Scientist: Our target is a bacterial protein, or possibly one domain of it, annotated as containing a methylated-DNA-[protein]-cysteine S-methyltransferase DNA binding domain.

Its sequence is: MLSFKERVYTIVSSIPRGEILTYKQVARLAGGPRAYRAVGNILHRHTVATLPCHRVIRSDGSIGGYQWGKQKKKRLLLKEGVKV

The starting nanobody is: AVQLQASGGGFVQPGGSLRLSCAASGFTVSDYRMGWFRQAPGKEREFVSAIAKFDDITYYADSVKGRFTISRDNSKNTVYLQMNSLRAEDTATYYCAAGESPFISRNGDKRYDYWGQGTQVTVSS

In silico complex, binder last:
């Protein structure tokens, strides 16, 4: 039985290079469809080095926050062929 | 059984407008990624627009951005493509498609599991 946090990690880990999800999508897939702010907090504070948190953006198409800054997130997404 | 029925194609002059409809049965359109593709004679099928699953974020090919609008009406279980300012180069067979994947992918028709029959759009003077 996975916690909400563990379900978020599983879903985000599954995002392929060159693709994205929104915070709302991650929340819905993790079983808490209204908990998208909690998803943001979980991803901002995570300690898993390989977790592709840069592949999660806001529903309006803006990149949102990133643990290591918005500029780095934008560069990683562009490197993967995603324009924000 | 999953079915997609595209309609609304037709003959239109440059600068005109059409609205395509994609009626779905066998699933709920908000639970699937829905997309529009087009194929002109002698060309590869190309991405036109998509609307994400579980969210209303939309994507457009650069060639149609600002002229085409994708939308979803959950009460009618239907996706629309409003096409404005049509040009000769928009002439193609238009297909709607549904994908089970939640991922937003702008250019991959491999991410769509179900395809409708095409509807012809012809833009000519």
């Amino acid at each position: 039985m996975l916690s909400f946090k563990e379900r978020v990690y599983t879903i985000v880990s599954s995002i392929p290079r060159g693709e994205i999800l929104t915070y709302k999508q991650v929340a819905r897939l993790a079983g808490g469809p209204r908990a998208y702010r909690a998803v943001g907090n979980i991803l901002h504070r995570h300690t898993v080095a390989t977790l592709p948190c840069h592949r999660v953006i806001r529903s309006d198409g803006s990149i949102g926050g990133y643990q290591w800054g918005k500029q780095k997130k934008k560069r990683l997404l562009l490197k993967e062929g995603v324009k924000v | 059984a999953v079915q997609l029925q595209a309609s609304g194609g037709g003959f239109v002059q440059p600068g005109g407008s059409l609205r395509l409809s994609c009626a779905a049965s066998g699933f709920t359109v908000s639970d699937y990624r829905m997309g529009w593709f087009r194929q002109a004679p002698g060309k590869e099928r190309e991405f036109v627009s998509a609307i994400a699953k579980f969210d209303d974020i939309t994507y457009y090919a650069d060639s149609v951005k600002g002229r085409f609008t994708i939308s979803r009406d959950n009460s009618k279980n239907t996706v629309y493509l409003q096409m404005n300012s049509l040009r000769a180069e928009d002439t193609a067979t238009y297909y709607c498609a549904a994908g089970e994947s939640p991922f937003i992918s702008r250019n991959g028709d491999k991410r769509y599991d179900y395809w409708g029959q095409g509807t012809q759009v012809t833009v000519s003077s």

How does the nanobody sit on it?

Colleague: It uses two loops. All structures and binding effects here are computed, with none measured experimentally. Numbering runs sequentially along each chain, without an antibody scheme.

In the binder's CDR2, Lys53 makes a backbone hydrogen bond to target Gln25, Phe54 rests against Arg28 and Leu29, Asp55 hydrogen-bonds to Thr22 and Ser59, and Ile57 leans on Thr22. In CDR3, Pro102 and Phe103 cover the area around target Leu21, Ile104 pairs backbones with target Ile20, and Ser105 and Arg111 meet target Glu19.

Scientist: What does asparagine in place of Asp109 in CDR3 do?

Colleague: Computed binding is essentially unchanged. Neither side chain has a lasting contact with the target, so the starting design remains the current lead.

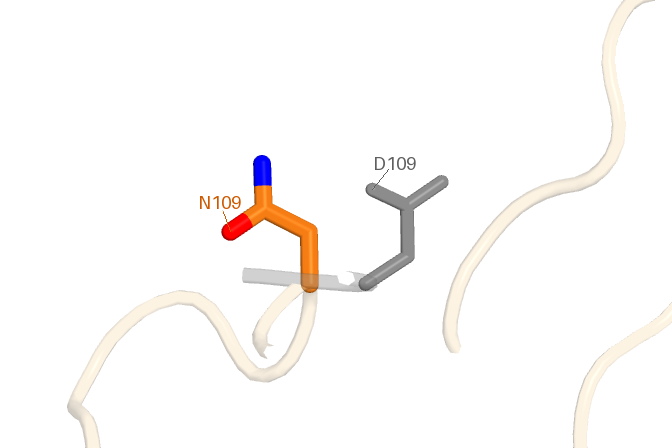
Asparagine in place of Asp109, with the old side chain gray and the new one orange; target residues, otherwise blue, are too distant to appear. Each close-up shows one of several predicted models, with close polar atoms joined by dashes; the discussion ignores those that don't recur across predictions.

Scientist: And arginine in place of Phe54 in CDR2?

Colleague: That is predicted to weaken binding greatly, and the mutant has no reliable bound arrangement. The ring lies against target Arg28 and Leu29, so the replacement probably trades a nonpolar contact for repulsion between positive charges.

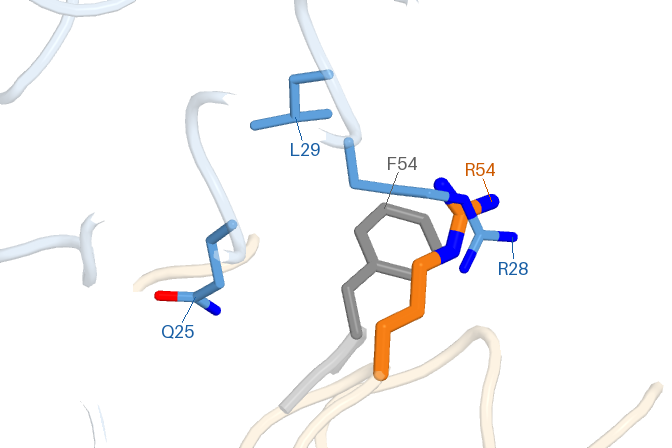
Arginine in place of Phe54, overlaid on the earlier pose beside target Gln25, Arg28 and Leu29.

Scientist: What about tyrosine in place of Phe54?

Colleague: The predicted effect is neutral. Tyrosine covers target Arg28 and Leu29 as phenylalanine does, suggesting that the ring matters and the hydroxyl adds little. The current lead keeps phenylalanine.

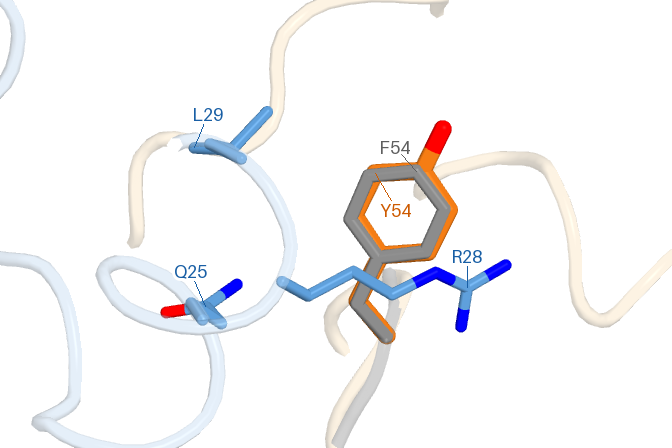
Tyrosine in place of Phe54, with target Gln25, Arg28 and Leu29.

Scientist: Suppose CDR3 has lysine in place of Glu100 and glycine in place of Arg111?

Colleague: Computed binding goes down sharply, and the mutant cannot be placed with confidence. Glu100 has no stable target partner, while Arg111 forms a salt bridge with target Glu19. Losing that bridge could matter, but so could reversing a charge or loosening the loop with glycine.

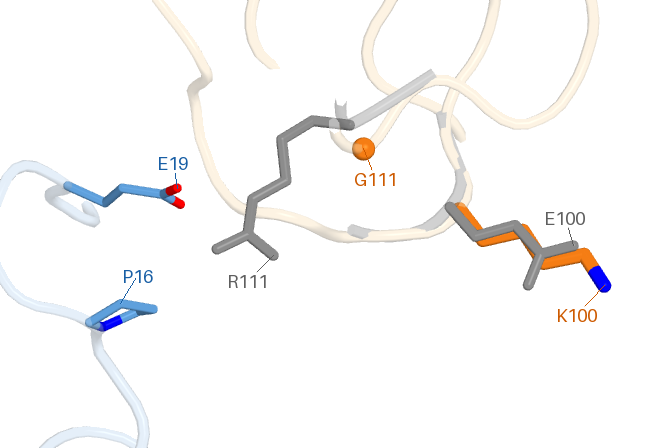
Glycine in place of Arg111 and lysine in place of Glu100, overlaid on the earlier pose near target Pro16 and Glu19.

Scientist: How does leucine in place of the binder's Ile57 fare?

Colleague: It is predicted to strengthen binding, and this mutant becomes the current lead. Isoleucine rests on target Thr22, whereas leucine brushes Thr22, Ser59, Asp60, Gly61 and the target's own Ile57. Branching farther from the backbone may suit this surface, though such light contacts explain the gain only partly.

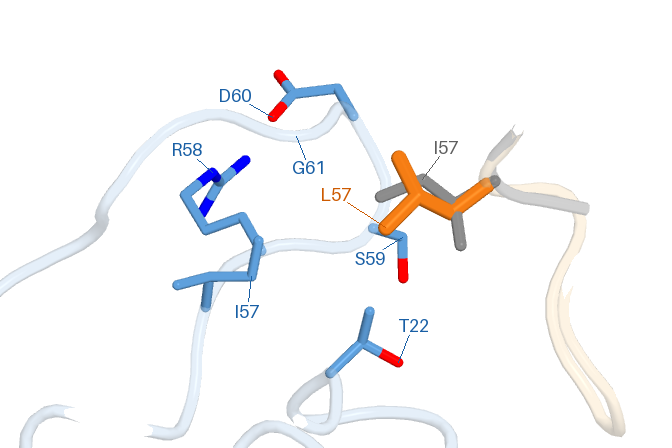
Leucine in place of binder Ile57, with target Thr22, Ile57, Arg58, Ser59, Asp60 and Gly61.

Scientist: What follows from tyrosine in place of Asp55 with leucine in place of Phe103?

Colleague: The predicted effect is strongly negative, with no dependable model of the complex. In the current lead, Asp55 hydrogen-bonds to target Thr22 and Ser59, and Phe103 spreads over Ser14, Ile15, Pro16, Glu19 and Leu21. Tyrosine may crowd the first site and leucine may underfill the second, but this pair cannot separate the effects.

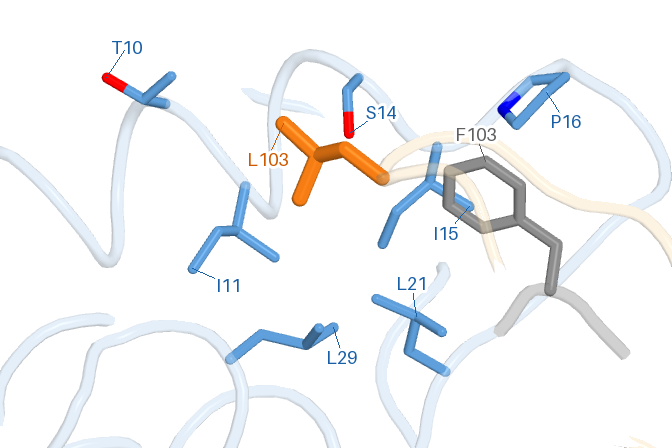
Leucine in place of Phe103, overlaid on the earlier pose among target residues including Ser14, Ile15, Pro16 and Leu21.

Scientist: And leucine in place of Pro102 with lysine in place of Arg106?

Colleague: Computed binding drops steeply, and the mutant's position is uncertain. Pro102 sits against target Leu21 and Leu29, with a backbone hydrogen bond to Gln25, while Arg106 has no persistent contact. Proline's rigid ring may shape CDR3 for this surface, although neither replacement is seen alone.

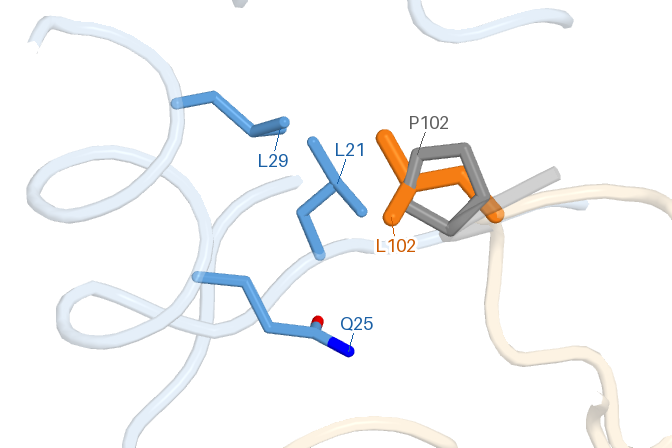
Leucine in place of Pro102, with target Leu21, Gln25 and Leu29.

Scientist: What happens with glycine in place of Phe54?

Colleague: It is predicted to weaken binding substantially. Where the ring covers target Arg28 and Leu29, glycine only grazes Gln25 and Arg28. Lost packing is the likely cost of removing the side chain.

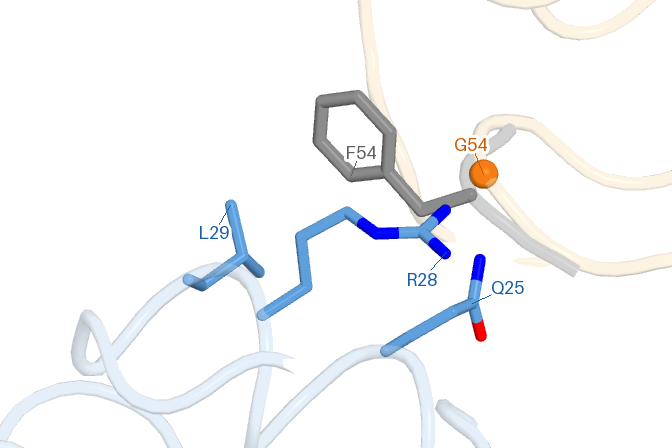
Glycine in place of Phe54, with target Gln25, Arg28 and Leu29.

Scientist: How about alanine in place of Glu100 and leucine in place of Arg106?

Colleague: Computed binding goes up, and both replacements join Leu57 in the current lead. Position 100 has no steady contact before or after. Leu106, unlike the arginine, settles against target Ile20 and Val82. That added hydrophobic contact is a plausible reason, though Ala100 may contribute too.

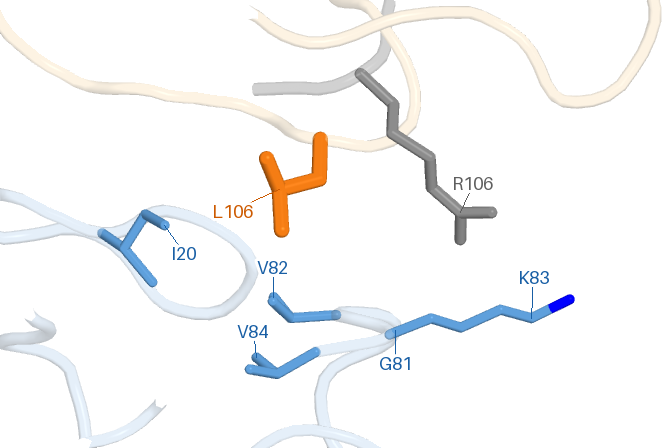
Leucine in place of Arg106, with target Ile20, Gly81, Val82, Lys83 and Val84.

Scientist: What of asparagine in place of Asp109 together with serine in place of Lys110?

Colleague: The predicted effect is positive, and the current lead takes both. Position 109 still has no stable partner, and Ser110 just grazes target Glu19, where lysine has no lasting contact. Asn109 alone is neutral in the starting design, which points toward serine or the combination, but the contacts do not explain the gain.

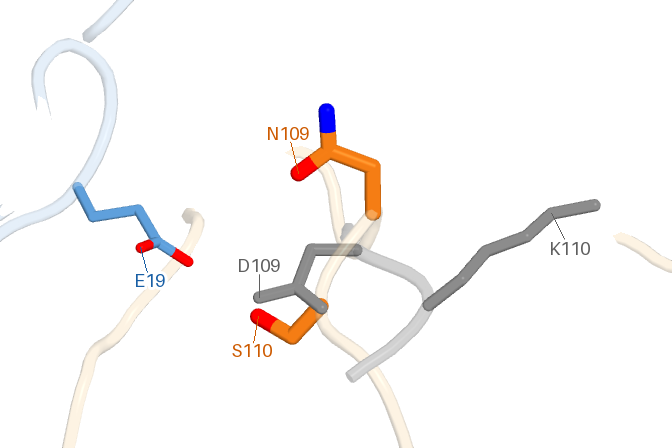
Serine in place of Lys110 and asparagine in place of Asp109, with target Glu19.

Scientist: And glycine in place of both Asp55 and Ser105?

Colleague: Computed binding falls a long way. Gly55 loses aspartate's hydrogen bonds to target Thr22 and Ser59 and its packing against Lys24 and Gln25. Position 105 skims target Gly18 and Glu19 either way, but neighbouring Leu106 loses its contact with target Ile20. Both loops may therefore pay a price.

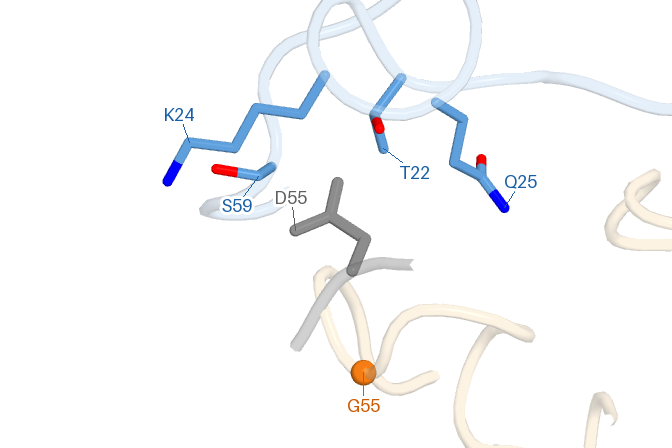
Glycine in place of Asp55, with target Thr22, Lys24, Gln25 and Ser59.

Scientist: What does asparagine in place of Leu57 give?

Colleague: A large negative predicted effect, and no trustworthy bound structure. In the current lead, Leu57 lies against target Thr22 and Ser59. Asparagine is similar in size but polar, so this position seems to need nonpolar packing even beside polar target residues.

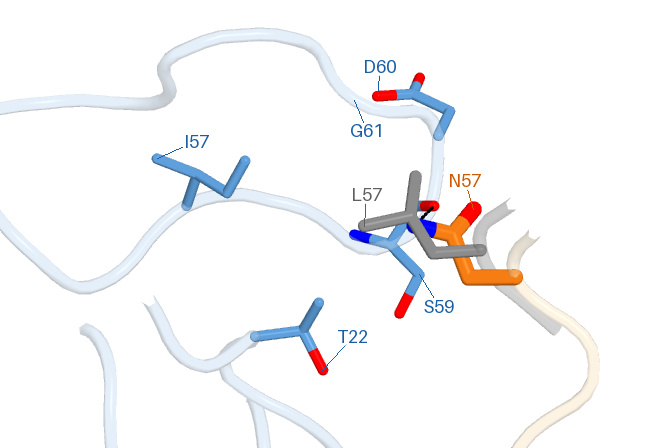
Asparagine in place of Leu57, with target Thr22, Ile57, Ser59, Asp60 and Gly61.

Scientist: Suppose we have lysine in place of Leu57 and alanine in place of Ile104?

Colleague: The pair is predicted to weaken binding severely, leaving the pose unresolved. Lysine brings a charge to where leucine meets target Thr22 and Ser59. Alanine could in principle keep Ile104's backbone hydrogen bond with target Ile20, but offers much less side chain to rest on it. Either replacement could be responsible.

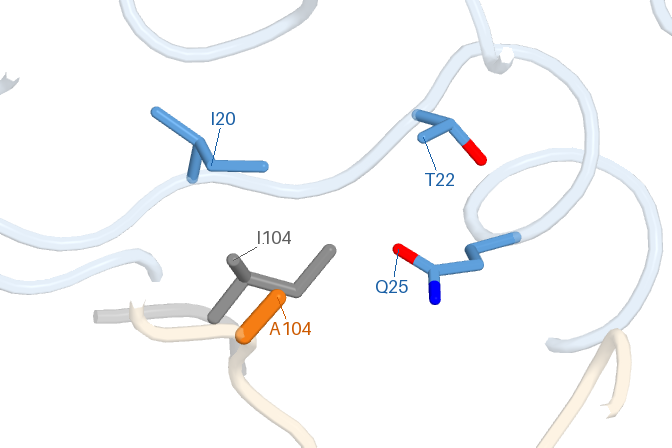
Alanine in place of Ile104, with target Ile20, Thr22 and Gln25.

Scientist: What about glutamine in place of Lys53 and valine in place of Phe54?

Colleague: Computed binding is far lower, and no convincing placement emerges. Lys53 bonds to target Gln25 through the backbone, which glutamine could also do. Valine may be too short to cover target Arg28 and Leu29, consistent with the glycine result, but Gln53 cannot be ruled out.

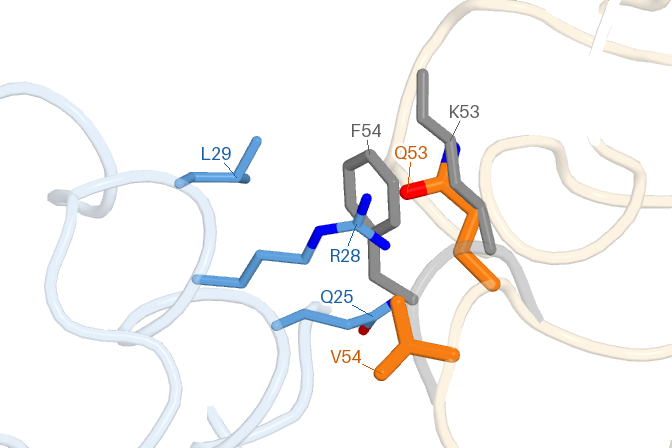
Valine in place of Phe54 and glutamine in place of Lys53, with target Gln25, Arg28 and Leu29.

Scientist: How does histidine in place of Asp55 do?

Colleague: It is predicted to weaken binding markedly. Histidine keeps the hydrogen bond to target Thr22 and still touches Gln25, but loses the bond to Ser59 and the contact with Lys24. A compact carboxylate probably bridges the two hydroxyls better, and its charge suits the nearby lysine.

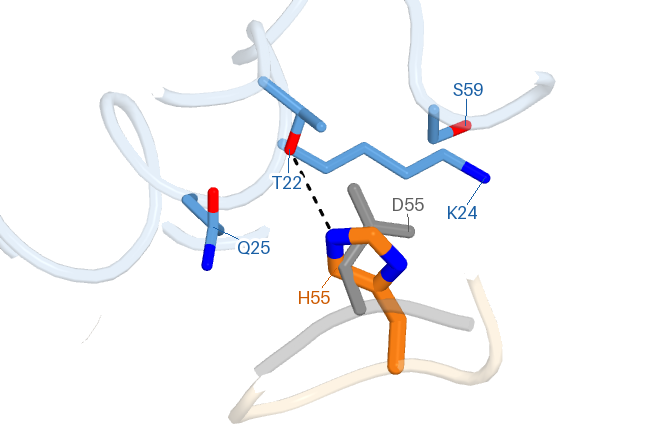
Histidine in place of Asp55, with target Thr22, Lys24, Gln25 and Ser59.

Scientist: And leucine in place of Asp55 with histidine in place of Ser110?

Colleague: Computed binding goes down heavily, with no reliable pose to inspect. Leucine's side chain cannot make aspartate's hydrogen bonds to target Thr22 and Ser59. That seems a likelier cause than disturbing Ser110's faint touch on target Glu19, though the two are not separated.

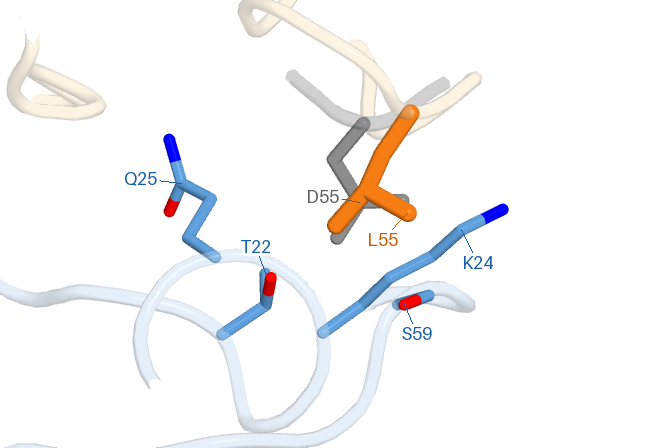
Leucine in place of Asp55, overlaid on the earlier pose with target Thr22, Lys24, Gln25 and Ser59.

Scientist: What does tyrosine in place of Asp55 do by itself?

Colleague: The predicted effect is strongly negative, and the complex is poorly defined. The bulky, neutral ring probably cannot fit where aspartate links target Thr22 and Ser59. This replacement could thus account for the earlier loss when paired with Leu103, whose own effect remains unknown.

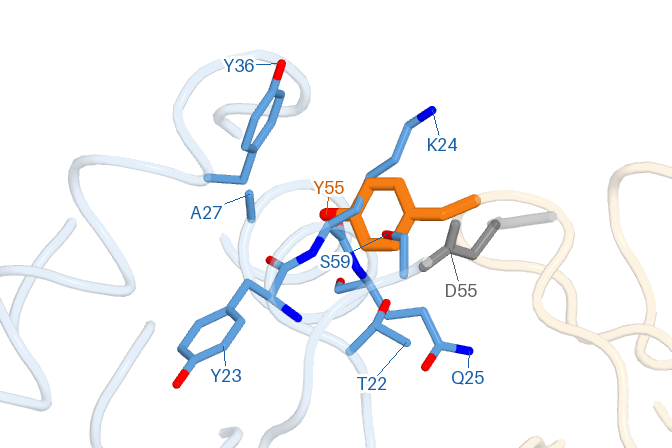
Tyrosine in place of Asp55, overlaid on the earlier pose among target residues including Thr22, Lys24, Gln25 and Ser59.

Scientist: Which design comes out best overall?

Colleague: The one carrying Leu57, Ala100, Leu106, Asn109 and Ser110. Its predicted binding is far stronger than the starting design's, and its interface is modelled with confidence.

Its sequence is: AVQLQASGGGFVQPGGSLRLSCAASGFTVSDYRMGWFRQAPGKEREFVSAIAKFDDLTYYADSVKGRFTISRDNSKNTVYLQMNSLRAEDTATYYCAAGASPFISLNGNSRYDYWGQGTQVTVSS

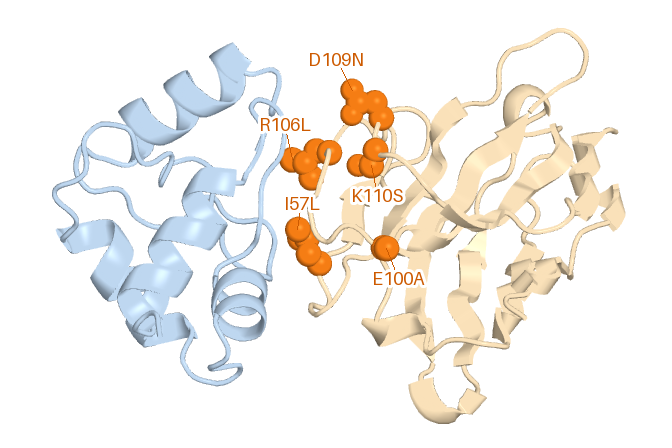
The whole final complex, with the target pale blue, the binder pale orange and side chains that differ from the start as orange spheres.

Scientist: So what does this target want from a binder?

Colleague: In CDR2, the predictions favor an aromatic ring at 54 against target Arg28 and Leu29, aspartate at 55 bridging target Thr22 and Ser59, and leucine at 57 beside those same two residues. Single replacements support all three preferences.

In CDR3, they favor nonpolar side chains: Pro102 and Phe103 around target Leu21, Ile104 paired with target Ile20, and Leu106 reaching Ile20 and Val82. That evidence comes from paired replacements, so each assignment is less certain. Arg111 is prudent to keep, although its salt bridge is not among the final design's main contacts.

The predictions argue against arginine or glycine at 54, polar side chains at 57, and trading Asp55 for something bulky, greasy or lacking a side chain.